Student: What surface does this antibody Fv cover?

Tutor: A patch of strand, loop and helix on the POLO box domain of the serine/threonine-protein kinase PLK from Giardia intestinalis. All structures and binding outcomes here are computed, not measured.

Student: The target sequence is: FLKKWKLYDDGTLCLLFNTKVFQVNFADHSKVVVAHRSVTFMSEKREIYTYPSEYLKDDRFSFKELRRRVDRARKYYEIIKA

The starting Fv is: VH: QVQLVQSGAEVKKPGASVKVSCKASGYTFTEYRMHWVRQAPGQGLEWMGYIDPDDGKAKYAQNFQDRVTMTRDTSISTAYMELSRLRSDDTAVYYCARGISPRLPEVGFGYWGQGTTVTVSS VL: DIVMSQSPSSLSASVGDRVTITCKSSQSLLYSVDNKNYLAWYQQKPGKSPKLLIYWASTRASGVPDRFSGSGSGTDFTLTISSLQPEDFATYYCQQSYSGYTFGQGTKLEIK

Predicted structure:
């Protein structure tokens, strides 16, 4: 179930689930879902991409938009979990 | 259409520096690393390093780490490679190169500049 | 650093021949997370930039004729041209992207 949520003034919506899955719906209508073993990005055009979480630790993986979105999500997560 | 257009040929003396440019078009410049690869006459390909245009950070091959500097200007979608303290064995064609997809790891260089010939002679 | 060795260093063949070029790496290129071999093949004609043929050991790049195929896993890799054409005169390079970016020394293919 949904454990915590927050809607920010810029339209960003953060959702923290009891499984520690964390979703951010960005103001531009794109989304990122960070789970233990995977990360999913949905573009503003509804295109869905899912990657192993290990790719984010691998400097060979250079999908910069995904990395920016995940970094922003982690910052929100640190705020909300506190 | 992706294009990588490099600056023209250079003739340098030993001890000098050379700065080669690579202007990118047809894609979002900051979404891809820009790699540099050289090829001495009659020799194979040698990877020199890359720059990440987004944050300006570079990674250099060990052989070049103390002589190469890679920079970029995002306002004109241009990457630069500067090689200092030139020696005669730095005579080569220098290429810029880019990966094939922003959705893949670095699996290969799908796009290459036309090459810049640098000749180092006394 | 990963060392890439190609063989042969050169060969001559006739139009229509089946040609095999090998590449050996000093360590495995298989990434356990995605089960892919981080090995690419390039063609380079004199005076031209390299052209990517194969990535992930066996995946053909866009626009590459299906007479070019790649195979192998771990440390041993093969590029095969199933029916050699006159335009296939070139030098061929393998490249690893598992750790850093290292090219083989090249294989020069001459058409008789």
């Amino acid at each position: 179930f949904l454990k915590k949520w927050k809607l920010y003034d810029d339209g960003t919506l953060c959702l923290l689930f009891n499984t520690k899955v964390f979703q951010v719906n960005f103001a531009d209508h794109s989304k990122v879902v960070v789970a233990h073993r995977s990360v999913t990005f949905m573009s503003e055009k509804r295109e869905i991409y899912t990657y192993p979480s290990e790719y984010l630790k691998d400097d060979r993986f250079s999908f910069k938009e995904l990395r920016r979105r995940v970094d922003r999500a982690r910052k929100y997560y640190e705020i909300i979990k506190a | 259409q992706v294009q990588l257009v490099q600056s023209g040929a250079e003739v340098k003396k030993p001890g000098a520096s050379v700065k080669v440019s690579c202007k990118a078009s047809g894609y979002t410049f900051t979404e891809y690393r820009m790699h540099w690869v050289r090829q001495a006459p009659g020799q194979g390909l040698e990877w020199m390093g890359y720059i990440d245009p987004d944050d300006g950070k570079a990674k250099y091959a060990q052989n070049f780490q103390d002589r190469v500097t890679m920079t970029r200007d995002t306002s004109i979608s241009t990457a630069y490679m500067e090689l200092s303290r030139l020696r005669s064995d730095d005579t080569a064609v220098y290429y810029c190169a880019r990966g094939i997809s922003p959705r893949l790891p670095e699996v290969g260089f799908g796009y290459w500049g036309q090459g810049t010939t640098v000749t180092v002679s006394s | 650093d990963i060392v890439m060795s190609q063989s042969p260093s050169s060969l001559s063949a006739s139009v229509g021949d089946r040609v095999t070029i090998t590449c050996k790496s000093s360590q495995s290129l298989l990434y356990s997370v995605d089960n892919k071999n981080y090995l690419a093949w390039y063609q380079q004609k004199p005076g031209k930039s390299p052209k990517l043929l194969i990535y992930w050991a066996s995946t053909r790049a866009s626009g590459v004729p299906d007479r070019f195929s790649g195979s192998g896993s771990g440390t041993d890799f093969t590029l095969t041209i199933s029916s050699l054409q006159p335009e296939d005169f070139a030098t061929y390079y393998c490249q690893q992207s598992y750790s850093g970016y290292t090219f083989g020394q090249g294989t020069k293919l001459e058409i008789k």

How do they meet?

Tutor: HC and LC mark the binder's heavy and light chains, and unprefixed residues are the target's. Numbering is sequential along each chain, not by an antibody scheme. In CDR-H3, HC P105 rests against Y55, R60 and F61, while HC R103 reaches Y49. HC D52 pairs with K64, and CDR-L1 covers P52, E54 and Y55. Each mutant is built on and compared with the reference, the best design so far.

Student: True or false: HC K59R + HC E106K changes binding very little.

Tutor: Probably false; predicted binding seems to deteriorate. HC K59 only grazes D59, and arginine finds no steady partner. HC K106 trades a backbone hydrogen bond with R60 for contact with F61. The pose also shifts, making blame hard to assign.

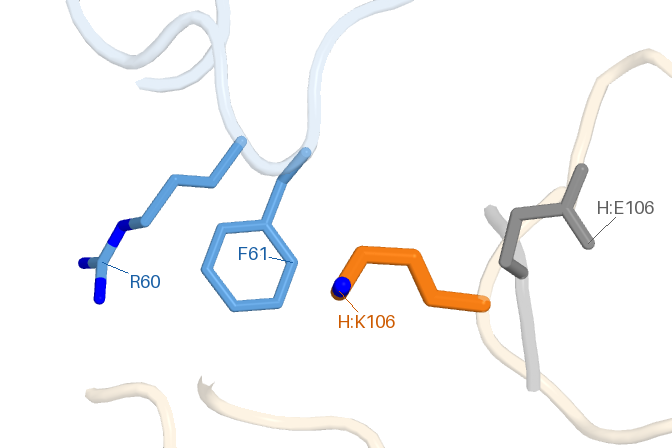
HC E106K near R60 and F61, with the old binder overlaid on the new pose, the old side chain gray, the new orange and target residues blue. Each close-up shows one of several predicted models, with close polar atoms joined by dashes; the description keeps to bonds found in a majority of the models.

Student: Should I prioritize HC R103H + HC P105Y?

Tutor: No particular reason; predicted binding is about the same. Histidine loses the hydrogen bond to Y49 but adds packing and a backbone bond with F63. Tyrosine gives up proline's contact with Y55 while hydrogen-bonding to D58 and R60. These exchanges may cancel.

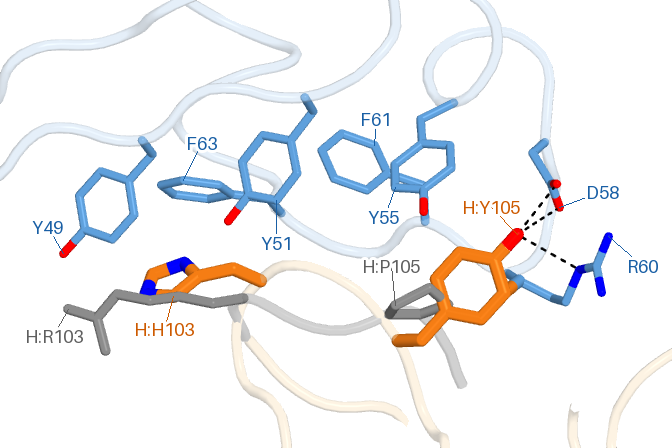
HC R103H + HC P105Y with Y49, Y55, D58, R60 and F63.

Student: Tag HC R103P + HC E106Q as better, worse or tie.

Tutor: A predicted tie. In a shifted pose, proline loses the Y49 hydrogen bond but lies against Y49, Y51 and F63, rings that plausibly suit its nonpolar surface. HC Q106 bonds to S62 in place of the R60 backbone.

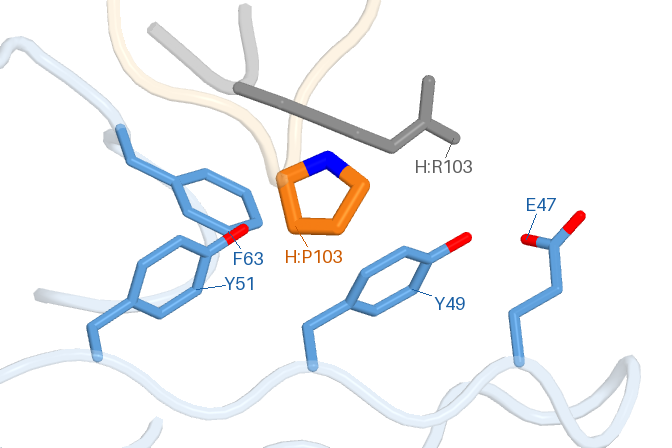
HC R103P with E47, Y49, Y51 and F63.

Student: What's the verdict on HC M34L + LC A61E?

Tutor: Neutral, with modelled binding essentially unchanged. These positions, in CDR-H1 and CDR-L2, make no lasting contact with the target before or after replacement.

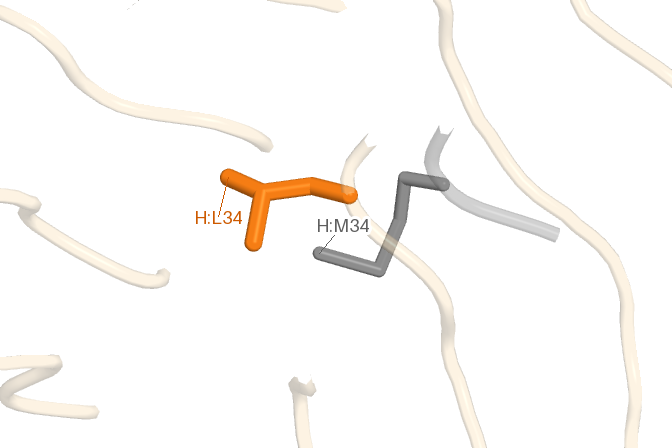
HC M34L, with no target residue close enough to draw.

Student: True or false: HC D52Q + HC R103S makes little difference to binding.

Tutor: False; predicted binding deteriorates sharply. Glutamine lacks the charge for HC D52's salt bridge with K64, and serine is probably too short to reach Y49 as arginine does. Either could matter, but the mutant cannot be placed reliably, so its contacts are unknown.

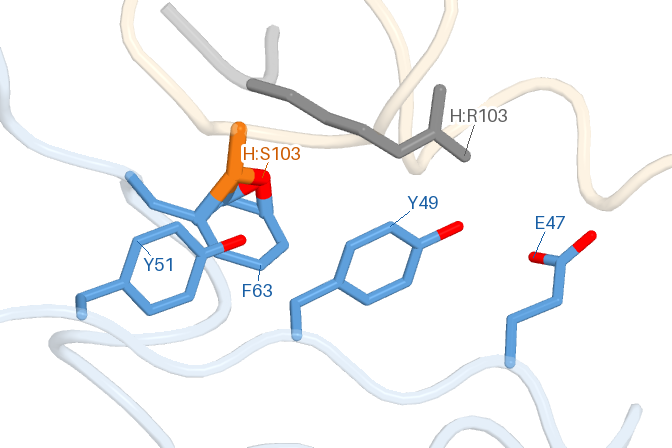
HC R103S with E47, Y49, Y51 and F63.

Student: Does HC E106Y + LC Y98W deserve priority?

Tutor: Not especially; expected binding stays level. HC Y106 loses the backbone bond with R60. In CDR-L3, LC W98 keeps its own backbone bond to R60 and adds packing. LC S97 gains a bond to R60 too, while LC Y31 loses one to D58.

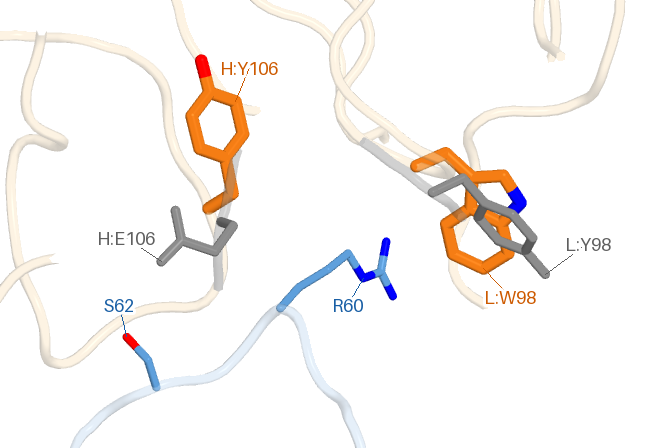
HC E106Y + LC Y98W with R60 and S62.

Student: Better, worse or tie for HC E106Q + LC Y98N?

Tutor: Better, by prediction, and it becomes the reference. Glutamine keeps the backbone bond with R60 and now packs against it. LC N98 hydrogen-bonds to R60, where tyrosine used its backbone, and LC S97 adds a backbone bond. Neutral amides may fit well around this arginine, though neither replacement is tested alone.

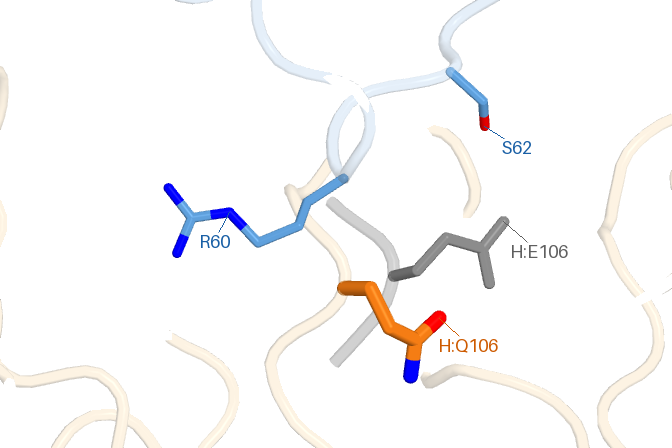
HC E106Q with R60 and S62.

Student: What's the verdict on HC K59Y + HC Q106W?

Tutor: Unfavourable, with weaker predicted binding. Tryptophan spreads over Y55, R60 and F61 but forfeits the backbone bond with R60. D59 loses the reference's salt bridges from HC K59 and HC R33, plus a hydrogen bond from HC Y50. The added packing apparently cannot repay these polar losses.

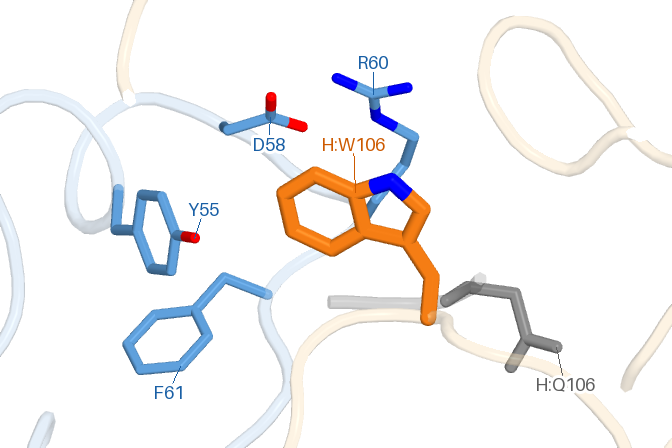
HC Q106W with Y55, D58, R60 and F61.

Student: True or false: HC D54Y + HC P102F leaves binding where it is.

Tutor: False; computed binding improves slightly, making this the reference. Phenylalanine keeps proline's backbone bond with F63 and adds packing against that aromatic residue. HC Y54 still touches K64 but loses aspartate's salt bridge with R68, and LC N98 loses its R60 bond. The new packing may narrowly outweigh those costs.

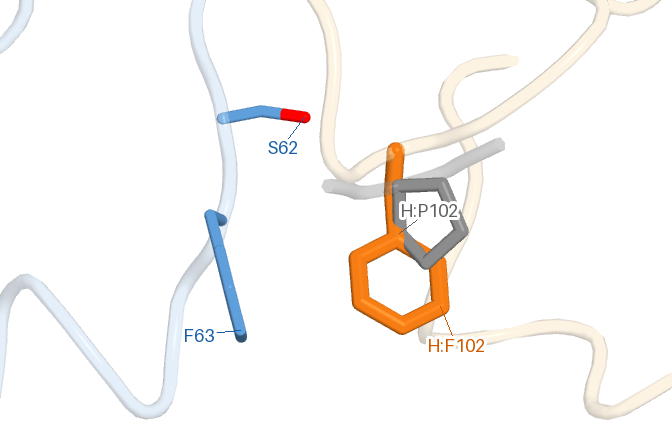
HC P102F with S62 and F63.

Student: Should I prioritize making LC S97W + LC N98D?

Tutor: No, deprioritize it; predicted binding falls. Tryptophan preserves serine's backbone bond to R60, and aspartate forms a salt bridge with R60, which asparagine only brushes. Those contacts don't explain the decline, though HC F102 losing its backbone bond with F63 might contribute.

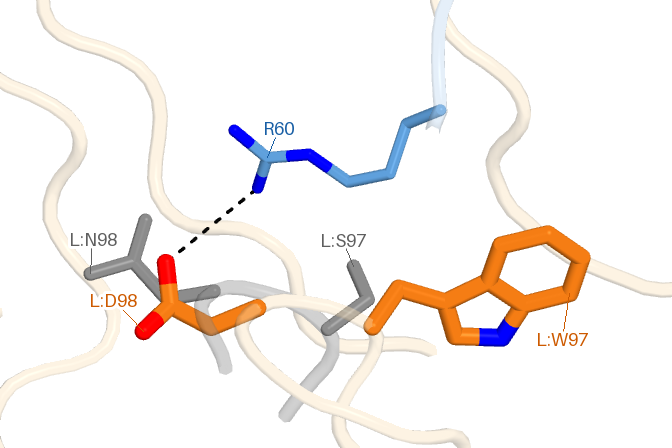
LC S97W + LC N98D with R60.

Student: Which tag fits HC T30Y + LC V33N: better, worse or tie?

Tutor: Slightly worse, as modelled. Either residue at HC position 30 only skims K64. LC V33 lies against P52, E54 and Y55, whereas asparagine retains only E54, suggesting that a nonpolar side chain better suits the proline and tyrosine rings.

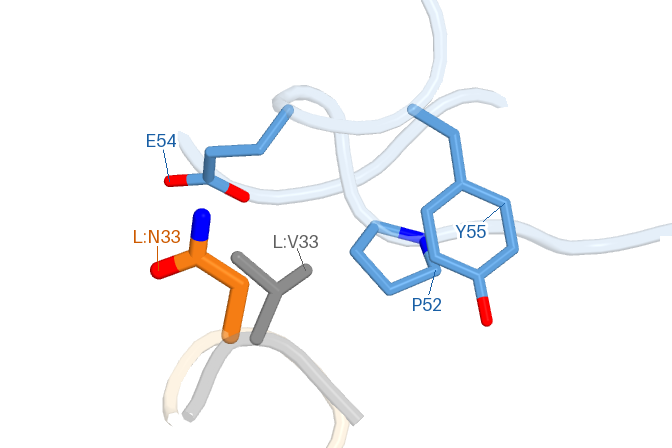
LC V33N with P52, E54 and Y55.

Student: Your verdict on HC K59N + LC Y101W?

Tutor: Neutral; predicted binding hardly moves. Asparagine gives up the salt bridge with D59, and tryptophan loses tyrosine's faint contact with R60. That bridge seems dispensable here, perhaps because HC R33 gains packing against D59.

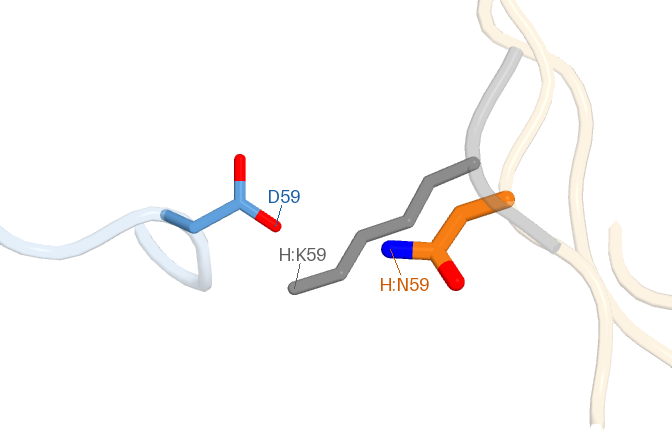
HC K59N with D59.

Student: True or false: HC Y50H + HC F102L barely alters binding.

Tutor: False; modelled binding deteriorates. The shorter histidine loses tyrosine's hydrogen bond to D59. Leucine still meets F63, but without the backbone bond. Either loss could contribute.

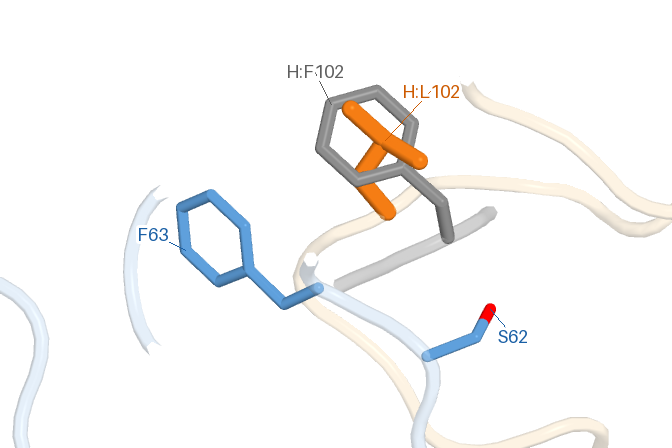
HC F102L with S62 and F63.

Student: Should HC R103V + LC N98Q be a priority?

Tutor: No; predicted binding falls steeply. Valine leaves Y49, keeps F63 and packs against Y51 and F61, while glutamine gains a backbone bond to R60. Elsewhere, the HC Y50 bond to D59, the HC F102 backbone bond with F63 and HC P105's contact with Y55 all disappear. The new contacts may displace more valuable ones.

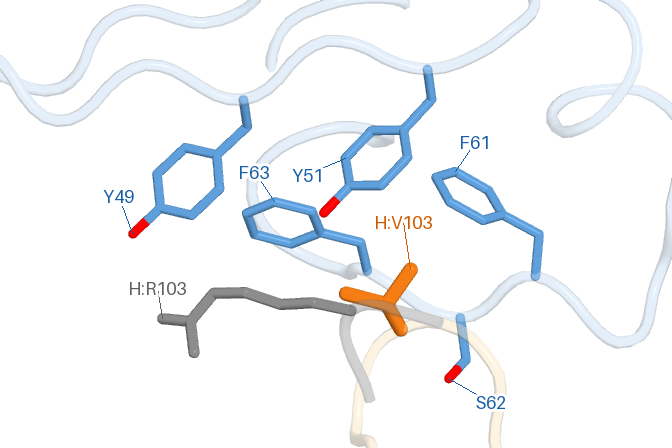
HC R103V with Y49, Y51, F61, S62 and F63.

Student: Tag HC Y54D + HC V107A: better, worse or tie.

Tutor: Slightly better in the prediction, so it becomes the reference. Restoring aspartate exchanges packing against K64 for the salt bridge with R68. That is a plausible cause, since neither residue at HC position 107 holds a target contact, but alanine could act indirectly.

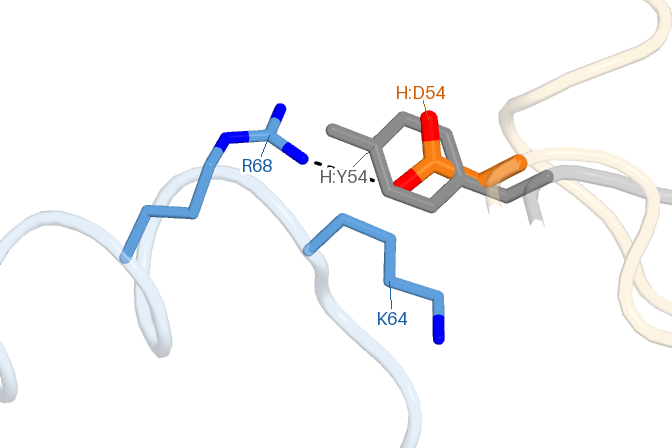
HC Y54D with K64 and R68.

Student: Which design is best overall?

Tutor: The one carrying HC P102F + HC E106Q + HC V107A + LC Y98N. It is predicted to bind far better than the start, with moderate confidence in its interface.

Its sequence is: VH: QVQLVQSGAEVKKPGASVKVSCKASGYTFTEYRMHWVRQAPGQGLEWMGYIDPDDGKAKYAQNFQDRVTMTRDTSISTAYMELSRLRSDDTAVYYCARGISFRLPQAGFGYWGQGTTVTVSS VL: DIVMSQSPSSLSASVGDRVTITCKSSQSLLYSVDNKNYLAWYQQKPGKSPKLLIYWASTRASGVPDRFSGSGSGTDFTLTISSLQPEDFATYYCQQSNSGYTFGQGTKLEIK

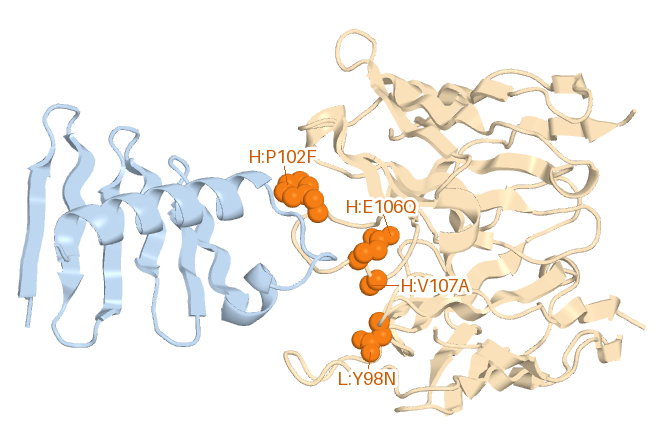
The final complex, with the target pale blue, the binder pale orange and side chains differing from the start as orange spheres.

Student: What does this target want from a binder?

Tutor: The predictions favour complementary charges and hydrogen bonds from CDR-H2: acidic HC D52 and HC D54 facing K64 and R68, and HC Y50 bonding to D59, with HC K59 more negotiable. The aromatic patch appears to want packing partners: HC F102 against F63, the long HC R103 against Y49, and compact, nonpolar HC P105 and LC V33 against Y55. Around R60, they favour the neutral amides HC Q106 and LC N98 together, with backbone bonds from HC Q106 and LC S97.

They discourage stripping several partners from D59, removing HC D52's charge, making LC V33 polar, or putting serine or valine at HC position 103, although histidine and proline appear tolerated there. Extra bulk near R60 brings no predicted gain. Since replacements come in pairs, each single-position preference remains an inference.